The target is UBL5, a small eukaryotic protein with a ubiquitin-like fold. The site on it spans several helices, a short strand and nearby loops, and mixes hydrophobic side chains with charged ones.

The target's sequence is: MCSVSKPFLVPTYWSFLRSAPSALLAILGMIEVICNDRIGRKIRVKCNPDDTIADLKKLIAAQCGTRWEKIRIQKWYNTYKDHITLEDYEIKDGMGLELYYN

The starting design, a 69-residue minibinder with two helices, is: DEEEYRRLARRYKRRLKQYNELEKVLEEAKKSADEEDREEIEKYSIQVARAKEFIKKNIRRLEEVLKNQ

In silico complex, binder last:
């Protein structure tokens, strides 16, 4: 049973999307960051790799009802700086970060 | 700062619009796809739908902050 559909009568968007869709989805893909506070609470935040640390703080603050300026984010011995992106710090999906309030 | 929250909310709204357009493209492609392509399109559609829900949550949370200012 052969299909009689012709290529230019069928949308070719899928063939275009197949040529580039993984790159597009990766650029727009979200990651989950797990922020552990000092009382042991885990705050899970969905964000984008091109968000800055300041953007992440704003998302956390919106979730927790605090001011983003009071949030400090650390991992091991590193305190993350506001103007740098998550991807520049190589923060990946599922990564745990330490959350402190000033 | 109210301005910083507005800027971030606008970025997330723009991303939602892009995901809505991608979802429409995938849905249209699924109608004309053979079985192998349809299964792959469905996998991408699920990922897009999940991302959209999280983006909407982030927008809602950011807007709640702005509303309470």

Every structure and outcome here comes from computer prediction, with nothing measured at the bench. Each design changes the binder of the best design so far and is compared with it.

Is a design with Ile55 to Leu, in the second helix, worse at binding than the starting design?

Result: Yes, it is predicted to be worse, so Ile55 stays. Both side chains rest against the target's Met30. Elsewhere the binder gains some packing, but its Arg15 loses a salt bridge to the target's Asp51. Leucine branches farther from the backbone than isoleucine, which may shift the fit.

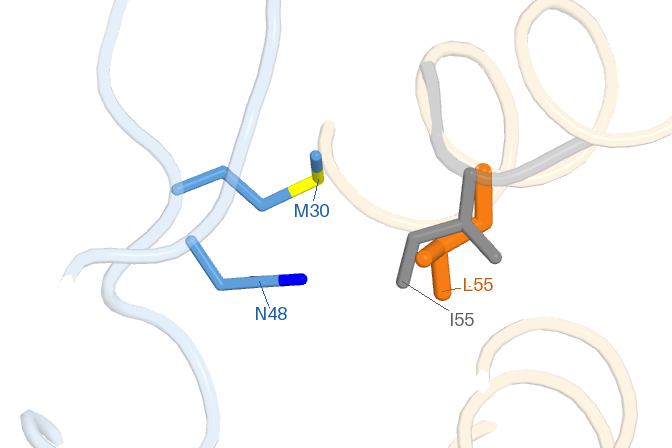
Ile55 to Leu near the target's Met30 and Asn48, with the old side chain gray, the new one orange and target residues blue. In every panel, a dashed line is a polar contact in that particular model; the discussion ignores those that don't recur across predictions.

Is binding preserved with Leu26 to Tyr, in the first helix?

Result: Yes, it is essentially preserved in the prediction, and Leu26 stays. The leucine lies against the target's Trp14, while the tyrosine only grazes the target's Leu24. The binder's Ala29 also leaves Trp14, so these contacts seem dispensable.

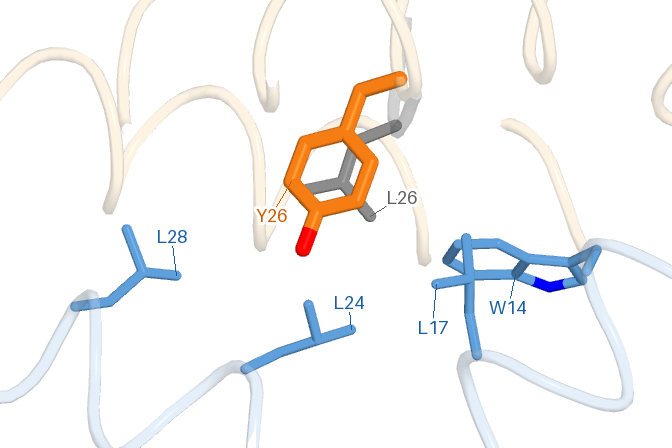
Leu26 to Tyr, with the target's Trp14, Leu17, Leu24 and Leu28.

Does Asn58 to Ile, in the second helix, weaken binding?

Result: No, predicted binding looks unaffected, and Asn58 stays. The asparagine hydrogen-bonds to the backbone of the target's Lys46 and touches its Leu59. Isoleucine can only lean on Lys46, but the binder's Tyr12 gains a hydrogen bond to the target's Asn48 backbone, which may compensate.

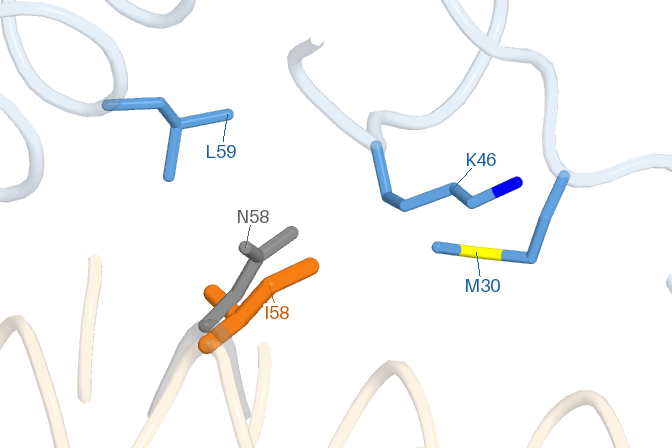
Asn58 to Ile, with the target's Met30, Lys46 and Leu59.

What is the likely effect of Phe54 to Gly, in the second helix?

Result: Likely a gain in predicted binding, and this becomes the best design so far. The ring rests on the target's Lys46, whereas glycine hardly reaches Lys46 or Met30. The binder's Tyr12 now meets the target's Met30 and hydrogen-bonds to its Asn48 backbone. Glycine usually destabilizes a helix, but removing the ring may let the surfaces settle together.

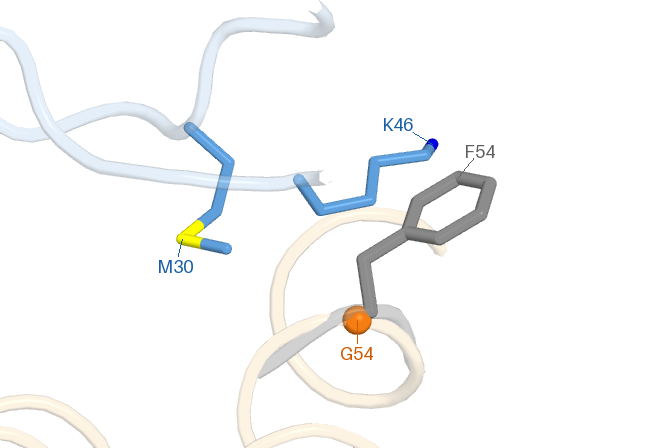
Phe54 to Gly, with the target's Met30 and Lys46.

Is a design with Tyr5 to Phe and Leu8 to Tyr, both in the first helix, worse at binding?

Result: Yes, it is predicted to be far worse, and both changes are dropped. Tyr5 ordinarily lies against the target's Lys58 and Trp68, and Leu8 against its Asp55, Lys58 and Leu59. The changed binder cannot be placed reliably. A ring may be too large for position 8, though the paired changes leave that uncertain.

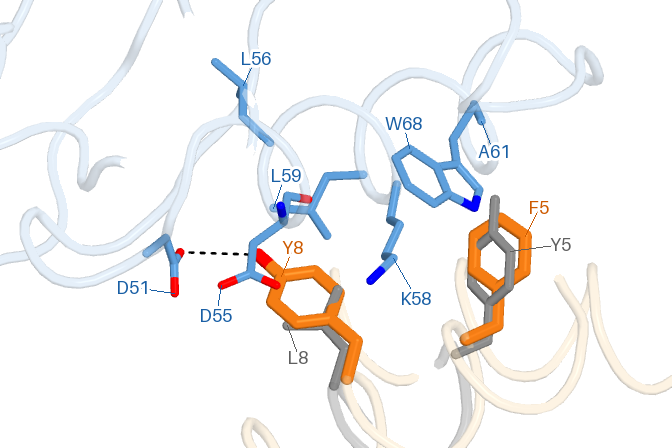
Tyr5 to Phe and Leu8 to Tyr, with the target's Asp55, Lys58, Leu59 and Trp68.

Is binding preserved with Arg15 to Lys, in the first helix?

Result: Yes, the modelled binding is about the same, and Arg15 stays. Arginine touches the target's Asn48 and forms a salt bridge with its Asp50. Lysine keeps the charge but only brushes the target's Ile27 and Asn48, while the binder's Leu22 picks up the target's Leu24. That salt bridge appears not to be essential.

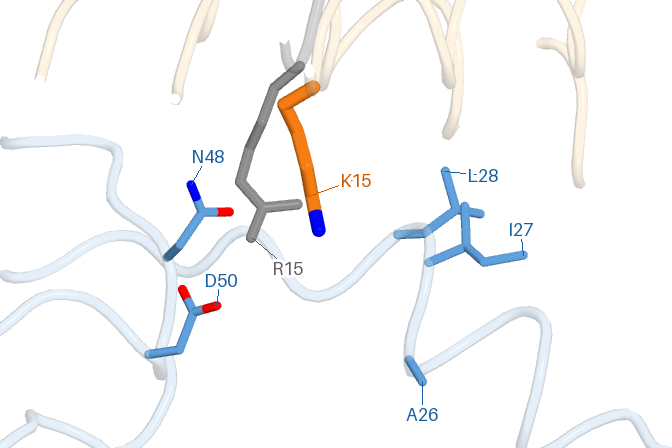
Arg15 to Lys, with the target's Ile27, Asn48 and Asp50.

Does Tyr19 to Asn, in the first helix, weaken binding?

Result: No, it strengthens predicted binding, and Asn19 is carried forward with Gly54. Tyrosine touches the target's Leu28 and hydrogen-bonds to the backbone of Leu28 and Gly29, whereas asparagine just skims the target's Ile27. The lost contacts do not explain the gain, though the ring may be an awkward fit here.

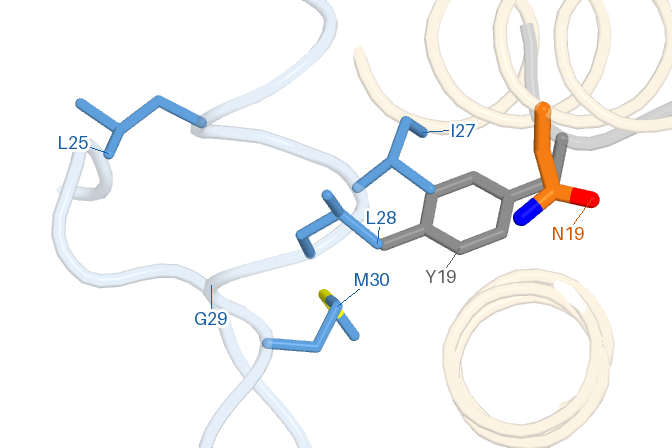
Tyr19 to Asn, with the target's Ile27, Leu28 and Gly29.

What is the likely effect of Leu62 to Val, in the second helix?

Result: Likely a loss in predicted binding, so Leu62 stays. Leucine sits against the target's Leu59, but the shorter valine scarcely reaches Leu59 or Ala62. A new hydrogen bond from the binder's Tyr5 to the target's Lys58 backbone apparently cannot replace that hydrophobic contact.

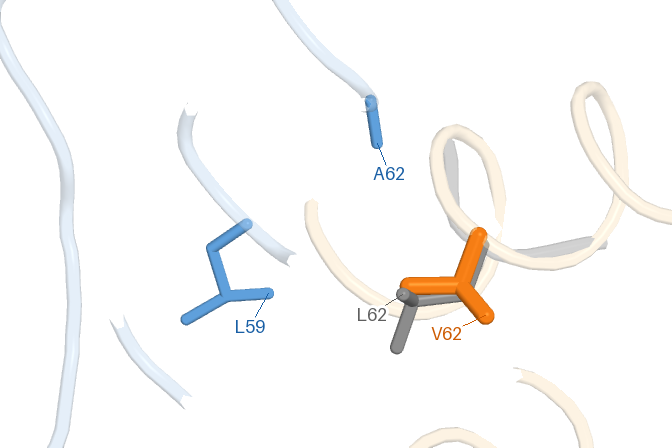
Leu62 to Val, with the target's Leu59 and Ala62.

Is a design with Tyr12 to Asn, in the first helix, worse at binding?

Result: Yes, it is computed to be far worse, and Tyr12 stays. Tyrosine nestles among the target's Met30, Asp51 and Leu59 and hydrogen-bonds to Asp51. Asparagine makes no lasting contact, and the binder's Ala51 also loses the target's Met30. A large ring with a polar tip seems well matched to this partly greasy, partly acidic spot.

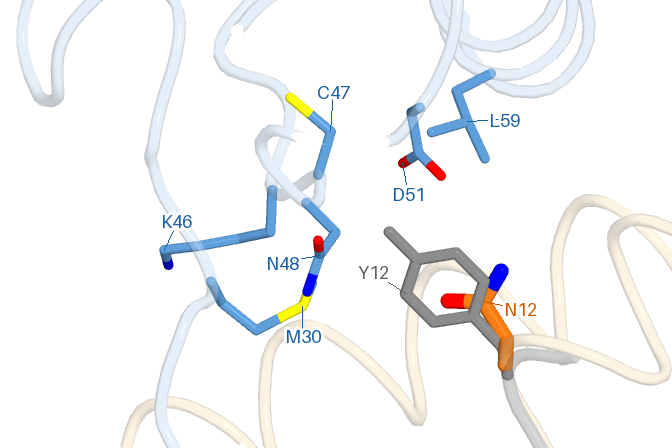
Tyr12 to Asn, with the target's Met30, Asp51 and Leu59.

Is binding preserved with Leu22 to Val and Ile55 to Leu, one in each helix?

Result: No, predicted binding is reduced, and neither change is kept. Leu22 touches the target's Leu17 and Ile27, while valine makes only glancing contact with its Ile27 and Leu28. Leu55 still meets the target's Met30, but the salt bridge from the binder's Arg15 to the target's Asp51 disappears again. This echoes the earlier Leu55 design, although either change could contribute.

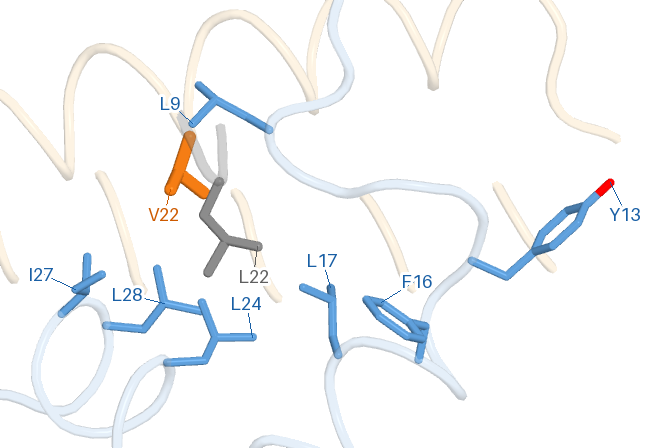
Leu22 to Val, with the target's Leu17, Ile27 and Leu28.

Do Asn19 to Tyr and Arg61 to Lys, one in each helix, weaken binding?

Result: Yes, the prediction is far worse, and both are dropped. Tyr19 replaces a faint contact with the target's Ile27 with a hydrogen bond to its backbone. Lys61 touches the target's Ala62, giving up arginine's hydrogen bond and packing with Gln63, and the whole binder shifts. Restoring the tyrosine undoes an earlier gain, but its share of this loss is unknown.

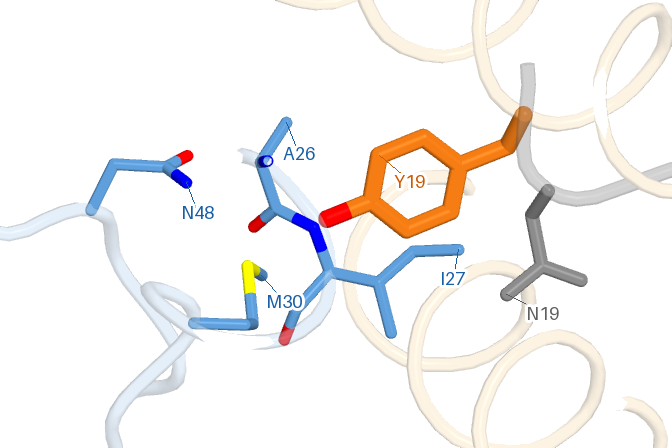
Asn19 to Tyr, with the target's Ala26, Ile27, Met30 and Asn48.

What is the likely effect of Tyr5 to Phe with Asn19 to Lys, both in the first helix?

Result: Likely no real change in predicted binding, so neither is adopted. Phe5 keeps tyrosine's contacts with the target's Lys58 and Trp68. Lys19 goes beyond asparagine's light touch, hydrogen-bonding to the target's Ile27 backbone and meeting its Leu28, while the binder's Arg11 loses a hydrogen bond to the target's Asp50 backbone. Phe5 is tolerated here, which casts suspicion on Tyr8 in the earlier pair.

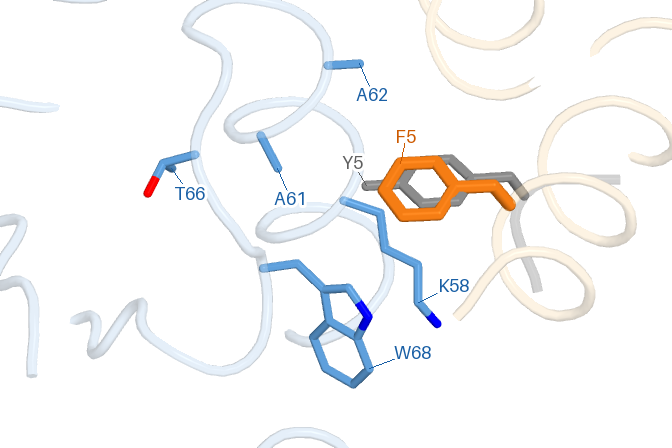
Tyr5 to Phe, with the target's Lys58, Ala62 and Trp68.

Is a design with Ile55 to Asn and Asn58 to Lys, both in the second helix, worse at binding?

Result: Yes, it is expected to be far worse, and both are discarded. The original residues engage the target's Met30, Lys46 backbone and Leu59, but the new binder has no dependable placement. A polar group facing Met30 could be responsible, as could a positive charge near Lys46.

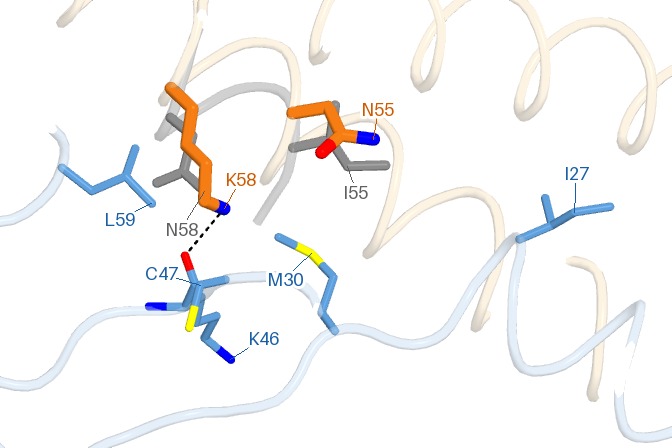
Ile55 to Asn and Asn58 to Lys, with the target's Met30, Lys46 and Leu59.

Is binding preserved with Asn58 to Asp and Arg61 to Tyr, both in the second helix?

Result: No, the modelled binding is reduced, and neither is kept. Asp58 retains asparagine's contacts with the target's Lys46 backbone and Leu59. Tyr61 lies against the target's Ala62 and Gln63 without arginine's hydrogen bond. The binder shifts, and its Arg11, Tyr12 and Arg15 lose contacts with the target's Asp50, Asp51 and Asn48, respectively. Either change might cause the movement.

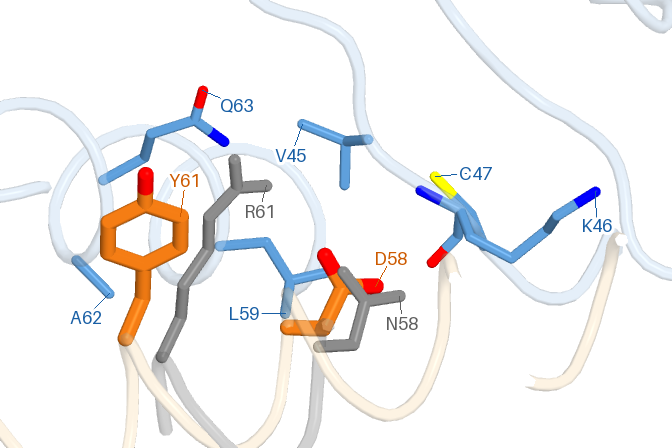
Asn58 to Asp and Arg61 to Tyr, with the target's Lys46, Leu59, Ala62 and Gln63.

Do Ala51 to Asn and Arg61 to Leu, both in the second helix, weaken binding?

Result: No, they strengthen predicted binding, and both join the best design so far. Asn51 keeps alanine's contact with the target's Met30 and adds hydrogen bonds to its Lys46 and its Ile27 backbone. Leu61 trades the hydrogen bond to the target's Gln63 for packing across Ala62 and Gln63. The first helix also rearranges its contacts, with Arg15 now hydrogen-bonding to the target's Asn48. Asparagine's well-placed amide and leucine's compact hydrophobic surface could each help, but neither is tested alone.

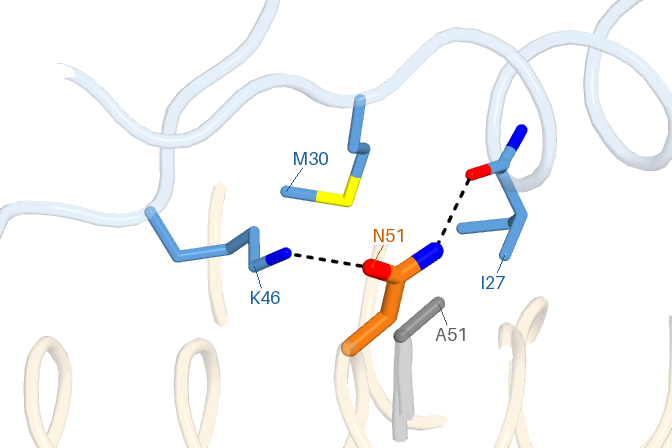
Ala51 to Asn, with the target's Ile27, Met30 and Lys46.

What is the likely effect of Val25 to Ile, in the first helix?

Result: Likely no real change in computed binding, and Val25 stays. Both residues touch the target's Phe16, and the extra carbon finds no new partner.

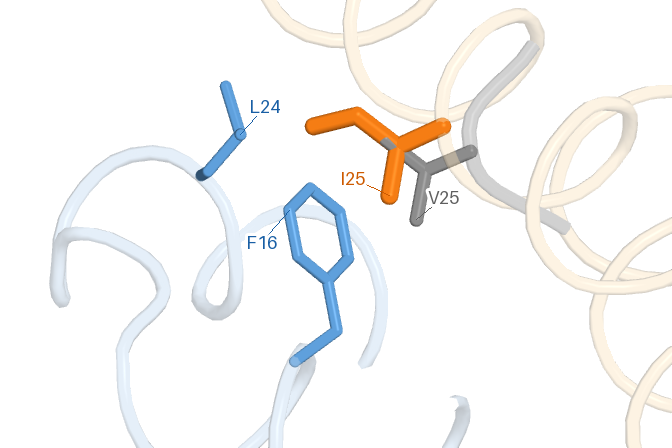
Val25 to Ile, with the target's Phe16 and Leu24.

Is a design with only Leu22 to Val, in the first helix, worse at binding?

Result: No, it is predicted to be equivalent, and Leu22 stays. Leucine now meets the target's Ile27 and Leu28, and valine meets its Ala23 and Leu24 instead. The binder's Asp37 loses a hydrogen bond to the target's Trp14. This hydrophobic patch seems able to accommodate either side chain.

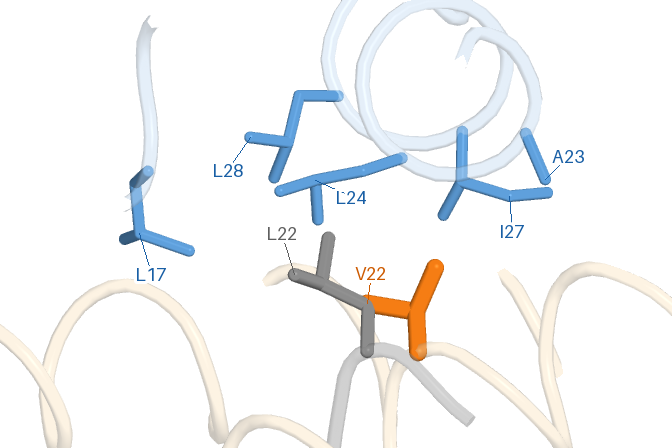
Leu22 to Val, with the target's Ala23, Leu24, Ile27 and Leu28.

Is binding preserved when Ile55 to Leu is made in the second helix of the current design?

Result: Yes, it is essentially preserved in the prediction, and Ile55 stays. Contact with the target's Met30 remains. Among other rearrangements, the binder's Arg15 exchanges its hydrogen bond to the target's Asn48 for one to the Ala26 backbone and a salt bridge with Asp50. The same change fares worse in the starting design, so its cost appears to depend on the surrounding residues.

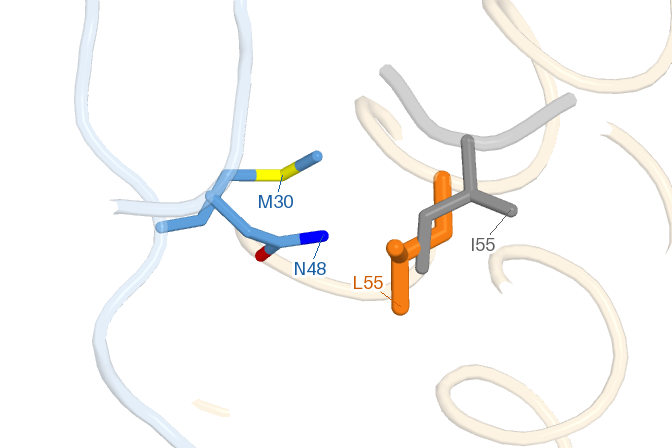
Ile55 to Leu, with the target's Met30 and Asn48.

The best design overall carries Tyr19 to Asn, Ala51 to Asn, Phe54 to Gly and Arg61 to Leu. It is predicted to bind far better than the starting design, and its interface is modelled with confidence.

Its sequence is: DEEEYRRLARRYKRRLKQNNELEKVLEEAKKSADEEDREEIEKYSIQVARNKEGIKKNIRLLEEVLKNQ

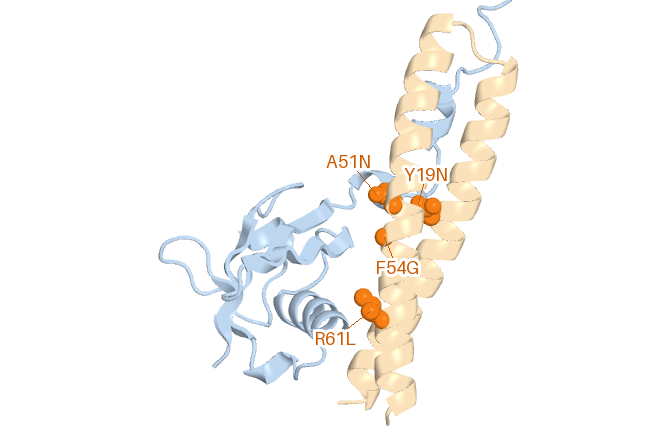
The final complex, with the target pale blue, the binder pale orange and side chains that differ from the start as orange spheres.

What, then, does this target want from a binder? The predictions favor a tyrosine at binder position 12, reaching the target's Leu59 and Asp51, and a leucine at 62, long enough to meet Leu59. They favor keeping an aromatic ring at 5 and leucine at 8 beside the target's Lys58, and isoleucine at 55 against its Met30. Asn51 and Leu61 are favored as a pair. The binder's Arg7 and Arg11 complement the target's acidic Asp50, Asp51 and Asp55 patch, though neither is varied here. Positions 22, 25 and 26 tolerate the hydrophobic alternatives tried singly.

The predictions argue against large rings at binder positions 19 and 54, and against shortening 12 or 62. Tyr8, Asn55 and Lys58 in the binder also deserve caution, although each appears only alongside another change. Here, a side chain that touches more of the target does not necessarily improve predicted binding.